Biochemist: The target is an ABM domain-containing protein from Pseudomonadota: MPNDLVIIALVQAKPGHERALVQAQAKLVQVVREQPGCISYELHEAIDQPGRVVFFERWLDRTSWERHMRGGHMDAFRANAGPLIGAFELLQLRQVA

The starting antibody Fv is: VH: QVQLQESGPGLVKPSETLSLTCTVSGFSIRYYRVHWVRQAPGKGLEWLGVIISSRRVGYNTPFTSRLTISVDTSKNQFSLKLSSVTAADTAVYYCARSSGEGLGHWGQGTLVTVSS VL: EIVLTQSPDFQSVTPKEKVTITCRASQSVSNGMHWYQQKPDQSPKLLIKHTSELVSGIPSRFSGSGSGTDFTLTINSLEAEDAATYYCQQKDGDRRTFGQGTKLEIK

Modelled complex:
Amino acid sequence: MPNDLVIIALVQAKPGHERALVQAQAKLVQVVREQPGCISYELHEAIDQPGRVVFFERWLDRTSWERHMRGGHMDAFRANAGPLIGAFELLQLRQVA
Amino acid sequence: QVQLQESGPGLVKPSETLSLTCTVSGFSIRYYRVHWVRQAPGKGLEWLGVIISSRRVGYNTPFTSRLTISVDTSKNQFSLKLSSVTAADTAVYYCARSSGEGLGHWGQGTLVTVSS
Amino acid sequence: EIVLTQSPDFQSVTPKEKVTITCRASQSVSNGMHWYQQKPDQSPKLLIKHTSELVSGIPSRFSGSGSGTDFTLTINSLEAEDAATYYCQQKDGDRRTFGQGTKLEIK
Repeated sequence: MPNDLVIIALVQAKPGHERALVQAQAKLVQVVREQPGCISYELHEAIDQPGRVVFFERWLDRTSWERHMRGGHMDAFRANAGPLIGAFELLQLRQVA
Repeated sequence: QVQLQESGPGLVKPSETLSLTCTVSGFSIRYYRVHWVRQAPGKGLEWLGVIISSRRVGYNTPFTSRLTISVDTSKNQFSLKLSSVTAADTAVYYCARSSGEGLGHWGQGTLVTVSS
Repeated sequence: EIVLTQSPDFQSVTPKEKVTITCRASQSVSNGMHWYQQKPDQSPKLLIKHTSELVSGIPSRFSGSGSGTDFTLTINSLEAEDAATYYCQQKDGDRRTFGQGTKLEIK
């Protein structure tokens, strides 16, 4: 646990693209869970804000997460779903407690 | 080439602990989910549990009090211990690897008989 | 817990026939259905992943379909080597469950 990399990615869909983006993100989850070093990969929707999602991820180490981020599955996702994204923020975290 | 091989005693007495080891090659056990699945003679497949690099373990509900799955990354091995065995635990035990939802690579299996 | 129930338990089949095996889940399955073939004294072999994706090296006569709670494995034009037991499997979190199996025998 202490050396695991935790990722939180916060995403807001462009207006009118909420459903399409979440559907693409849900498909991405199936692929990412197969990546070496992926301990967990969760997609959460905001209850009150359509198209607002949080990815909560746990990776064995930064190397495995970086390899995932450079992978062809991410290239395909960005090409297909990138235009639907209005806002994006990513936090790389260490669990303290 | 991905390979998995189960090893351990073929006979275990009732009430004792069943202990098996899976040795893997062609991949680093550190990065992949590895599983134990068993099959009683003439019966179906029963998933026992999964482990990811000692970080996360999941057990099938009936086994949570008796089953321990552990990994030794330095030996590229993972292990099963099932305590307080009965004849109902007689089965072929398989180790398997996944990187998601499907179990794509399996060992040959090893028969463990629980008998006095 | 999601319980998978296969139908039929057993079927005697003739080569060249189309064979359909069903798998019904007690709750909706979100990660798709996976299918395995197991021949006597062998380890299971993954045939289909994610409901309909044929695994590399598996003959194209095998196909899968379904969604929600109802899934099927189809063998189009059965071959004698397809005599085996077939299992469906789903994933829910870390937990995996298998159907009880469907045994196909050649008449």

Structural biologist: Every structure and binding effect discussed here is predicted rather than measured.

Biochemist: Numbering each chain sequentially, with target residues unprefixed, what does V to T at position H:57 do?

Structural biologist: It scores far below the start. H:V57, in CDR-H2, has no stable target contact, and the variant cannot be placed reliably, so contacts don't explain the loss.

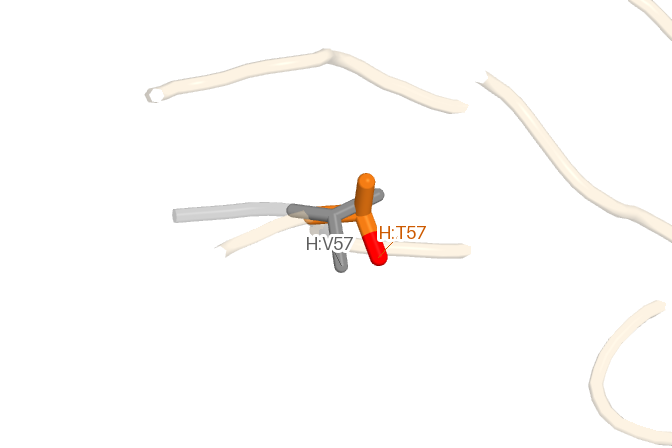
V to T at position H:57, overlaid on the earlier pose with no target residue nearby; close-ups show old side chains gray, new ones orange and target residues blue. Each close-up shows one of several predicted models, with close polar atoms joined by dashes; the discussion ignores those that don't recur across predictions.

Biochemist: And I to V at position H:52?

Structural biologist: It scores about level, so the start remains the running best. In CDR-H2, isoleucine grazes C38 and I39, while the smaller valine rests against I39. H:S53 gains contact with G37 and a hydrogen bond to the C38 backbone, but H:Y31 loses S64, perhaps an even trade.

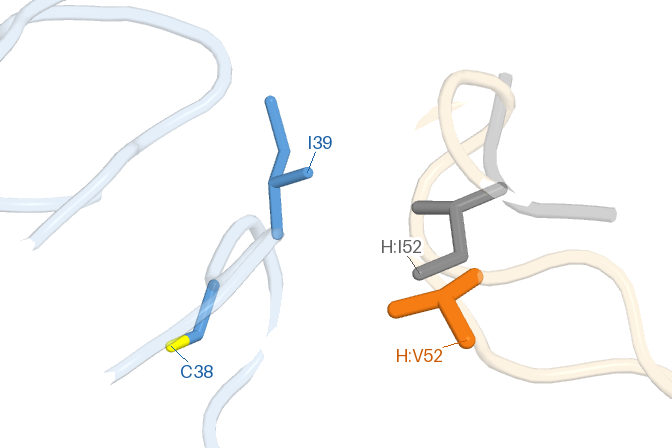
I to V at position H:52, with target C38 and I39.

Biochemist: What about I to Y there?

Structural biologist: The calculation strongly disfavors it. No dependable pose emerges, and I infer that the space beside C38 and I39 accepts a compact aliphatic group but not a bulky ring.

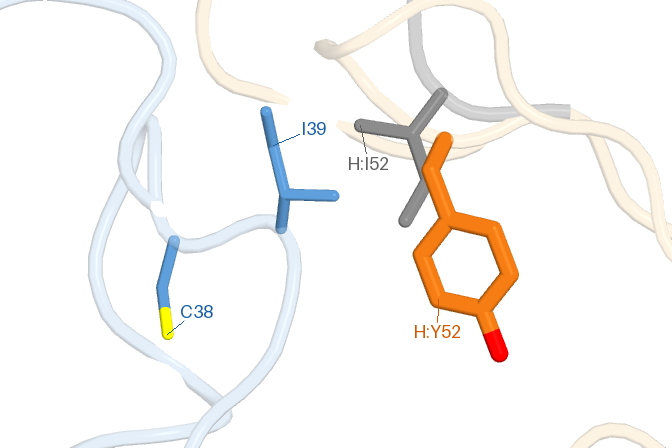
I to Y at position H:52, overlaid on the earlier pose beside target C38 and I39.

Biochemist: How does R to G at position H:55 fare?

Structural biologist: It comes out far behind in the prediction. This CDR-H2 arginine forms a salt bridge with D4 and lies against I39 and L60. Glycine offers neither charge nor reach, and the variant's placement is uncertain.

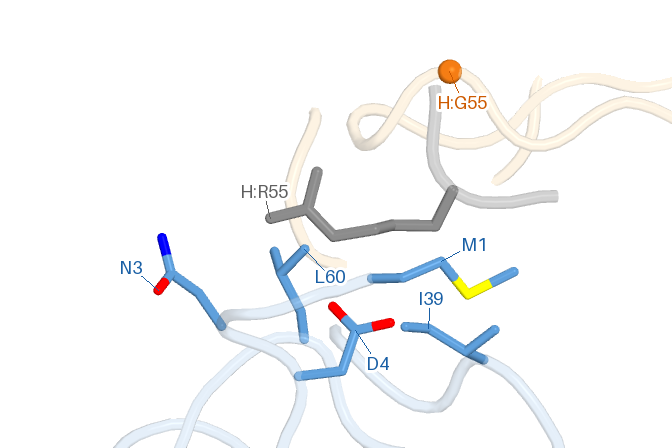
R to G at position H:55, overlaid on the earlier pose near target D4, I39 and L60.

Biochemist: And G to Y at position L:93?

Structural biologist: That is a predicted gain, and becomes the running best. Glycine makes no lasting contact from CDR-L3, whereas tyrosine reaches target R33, whose long side chain plausibly suits an aromatic neighbor. Elsewhere, H:S53 picks up G37 and a hydrogen bond to the C38 backbone, while H:Y31 loses S64.

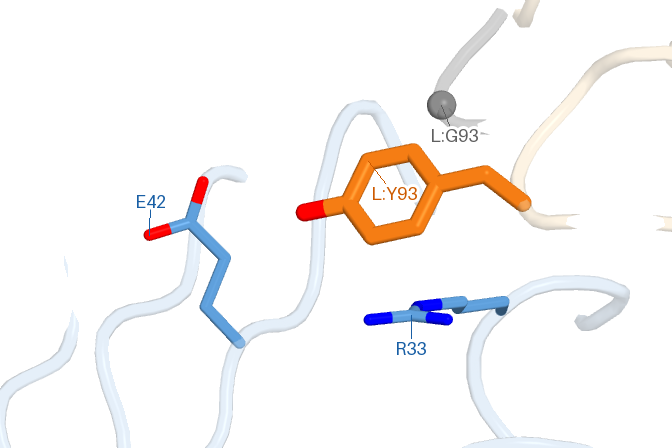
G to Y at position L:93, with target R33 and E42.

Biochemist: With that tyrosine kept, what does G to D at position H:100 do?

Structural biologist: The prediction is essentially unchanged, so glycine stays. Both residues only brush E34 from CDR-H3. H:E101 gains contact with E34, without evident benefit.

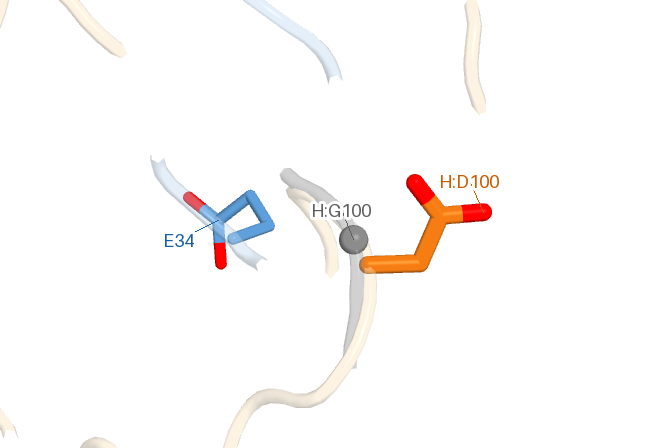
G to D at position H:100, with target E34.

Biochemist: What about R to N at position H:55?

Structural biologist: It is far inferior by the score. As with glycine, there is no trustworthy pose. Asparagine is polar but short and neutral, which suggests that bridging to D4 while covering I39 and L60 takes length and positive charge.

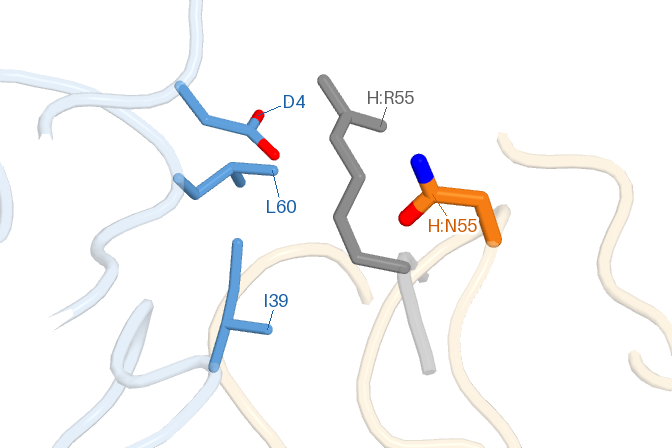
R to N at position H:55, overlaid on the earlier pose near target D4, I39 and L60.

Biochemist: And S to T at position H:53?

Structural biologist: This step scores below the running best. The CDR-H2 serine touches G37 and hydrogen-bonds to the C38 backbone. Threonine keeps G37 and adds I39, but loses the bond. Although the H:G100 backbone gains a hydrogen bond to E34, H:R33 loses its salt bridge to E34 and L:Y93 leaves target R33. The extra methyl may shift the fit.

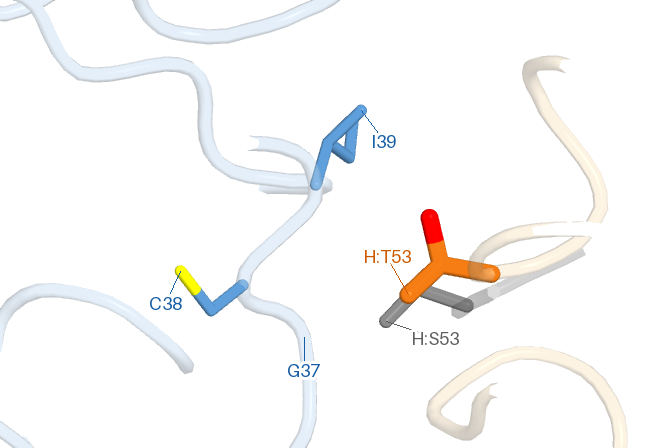
S to T at position H:53, with target G37, C38 and I39.

Biochemist: What happens with S to N at position H:54 plus G to D at position H:58?

Structural biologist: The pair comes out far ahead in the prediction, and both carry forward. Serine only skims L60, glycine has no stable contact, and neither new CDR-H2 residue steadily touches the target. Elsewhere, H:R33 trades its E34 salt bridge for hydrogen bonds to the C38 and I39 backbones. H:S53 gains L60, H:R30 loses it, and H:I52 loses I39. The benefit may be indirect, through loop shape, and neither substitution can be credited alone.

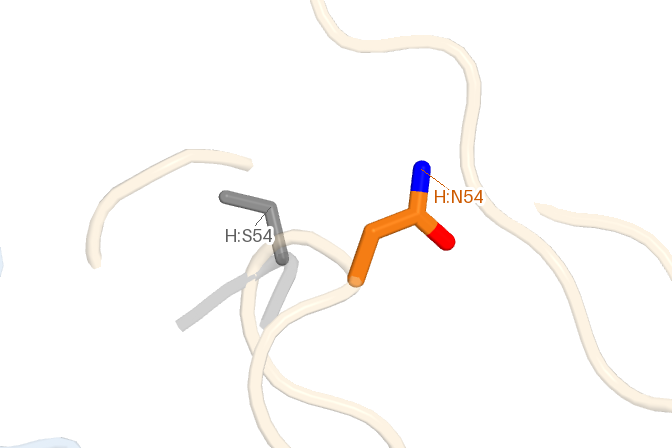
S to N at position H:54, with the old binder overlaid on the new pose and no target residue nearby.

Biochemist: And S to K at position H:53 with G to N at position H:100?

Structural biologist: Together they give a large predicted loss. Lysine meets L60 as serine does, but H:R55 loses its contact there. Glycine's backbone hydrogen bond with the E34 backbone gives way to asparagine's faint contact with E34 and Q35. Either substitution could be responsible.

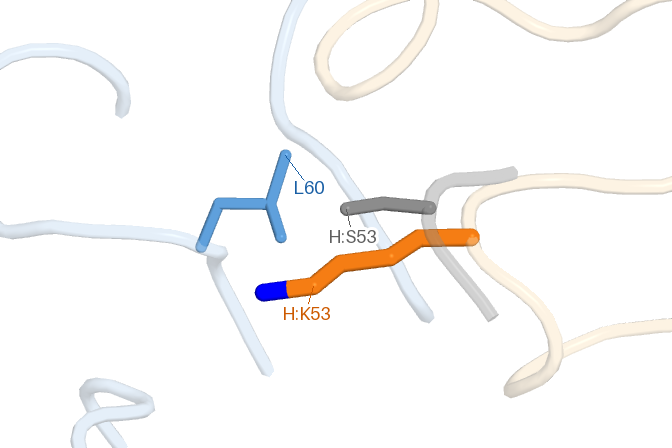
S to K at position H:53, with target L60.

Biochemist: How about G to P at position H:100?

Structural biologist: Proline is favored by the calculation and joins the running best. It gives up glycine's backbone hydrogen bond but settles against E34 and Q35. Its ring probably supplies a closer fit than aspartate or asparagine, and may stiffen CDR-H3.

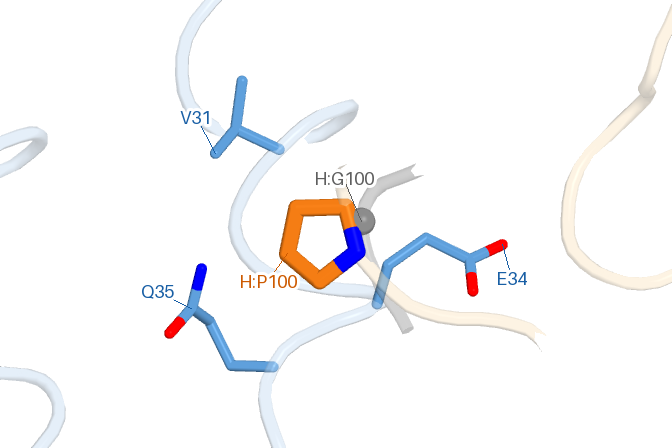
G to P at position H:100, with target V31, E34 and Q35.

Biochemist: What of R to W at position H:30 with Y to R at position L:93?

Structural biologist: That step scores far below the running best. H:R30, in CDR-H1, forms a salt bridge with D61. L:Y93 by now lies against R33, S40 and E42 and hydrogen-bonds to the Y41 backbone. The variant has no reliable pose. Tryptophan cannot form the bridge, and arginine might repel target R33, but the effects aren't separable.

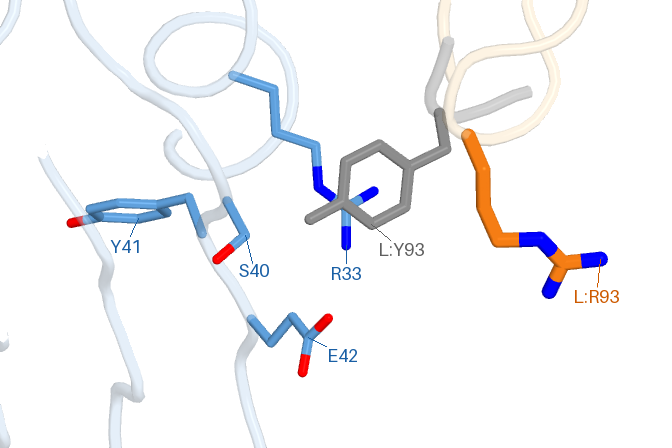
Y to R at position L:93, overlaid on the earlier pose near target R33, S40, Y41 and E42.

Biochemist: And P to D at position H:100 with Y to G at position L:93?

Structural biologist: The combination is heavily disfavored by the calculation. Aspartate merely grazes E34 where proline fits against E34 and Q35, and glycine keeps none of tyrosine's contacts. Earlier single substitutions suggest both contribute, in unknown shares.

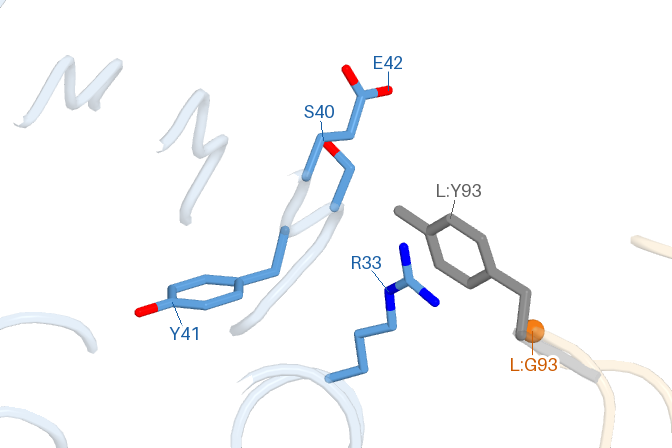
Y to G at position L:93, with target R33, S40, Y41 and E42.

Biochemist: What about R to M at position H:33 with R to I at position H:56?

Structural biologist: They fall far behind in the prediction. From CDR-H1, H:R33 hydrogen-bonds to the backbone of target R33, C38 and I39, while H:R56 in CDR-H2 leans on I39. Methionine's side chain cannot donate those bonds, a plausible cause, though two substitutions and an uncertain pose leave that open.

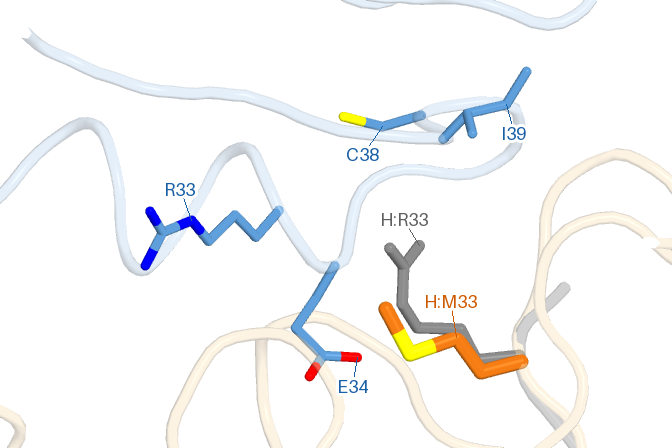
R to M at position H:33, overlaid on the earlier pose near target R33, E34, C38 and I39.

Biochemist: And N to E at position H:54?

Structural biologist: Glutamate is inferior by the score. Asparagine just reaches M1, and glutamate has no persistent contact. So small a contact change doesn't explain the result.

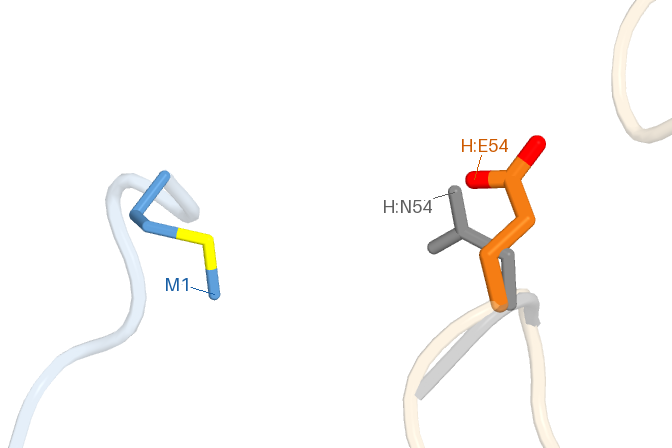
N to E at position H:54, with target M1.

Biochemist: What does R to F at position H:56 do?

Structural biologist: It brings a predicted loss. Arginine rests against I39, which phenylalanine hardly reaches. L:K91 gains a hydrogen bond to the Q30 backbone, but H:Y31 loses P36 and S64, and H:R55 loses its close packing with D4. A rigid ring may fit less well than a flexible chain.

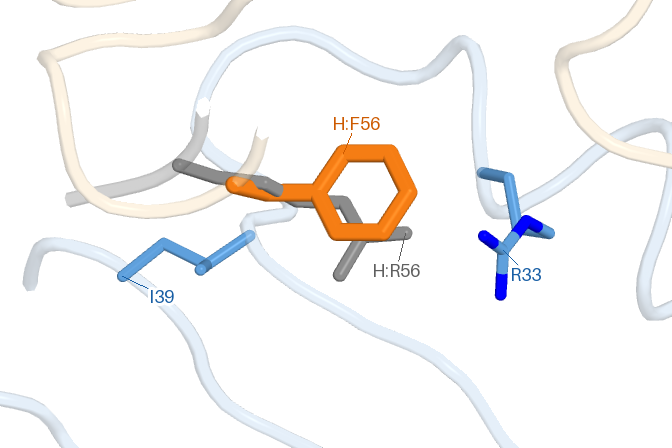
R to F at position H:56, with target R33 and I39.

Biochemist: Which design is best overall?

Structural biologist: The one carrying L:Y93, H:N54, H:D58 and H:P100, which scores far above the start and has a confidently predicted interface: VH: QVQLQESGPGLVKPSETLSLTCTVSGFSIRYYRVHWVRQAPGKGLEWLGVIISNRRVDYNTPFTSRLTISVDTSKNQFSLKLSSVTAADTAVYYCARSSPEGLGHWGQGTLVTVSS VL: EIVLTQSPDFQSVTPKEKVTITCRASQSVSNGMHWYQQKPDQSPKLLIKHTSELVSGIPSRFSGSGSGTDFTLTINSLEAEDAATYYCQQKDYDRRTFGQGTKLEIK

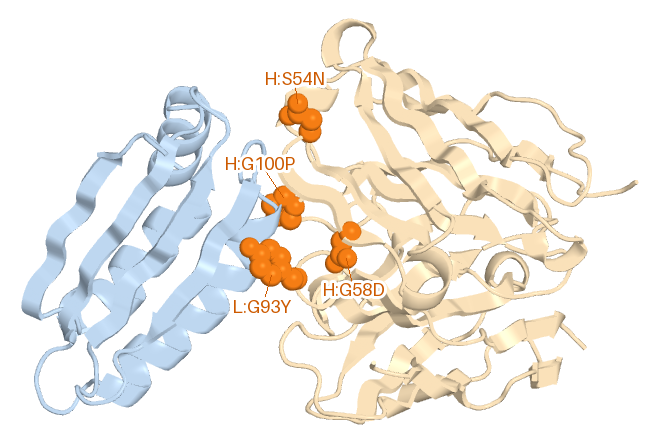
The final complex, with the target pale blue, the binder pale orange and side chains that differ from the start as orange spheres.

Biochemist: So what does this target want from a binder?

Structural biologist: The predictions favor positive side chains facing its acidic residues: H:R55 at D4, H:R30 at D61, and L:K91 and L:R96 at E34. E34 also hydrogen-bonds with H:S98, though the like-charged L:D94 sits nearby. Around P36 to I39, the favored design grips exposed backbone through H:R33 and H:Y31, covers P36 with H:Y31 and H:Y32, and lays H:R56 against I39.

The predictions also favor tyrosine at H:31's fellow anchor L:93, against R33, S40 and E42, proline at H:100 against E34 and Q35, and H:N54 with H:D58 as a pair. In CDR-H2, they prefer a compact aliphatic residue at H:52, serine over threonine at H:53 and valine over threonine at H:57. They argue against short neutral residues at H:55, aromatic rings at H:52 or H:56, and glutamate at H:54.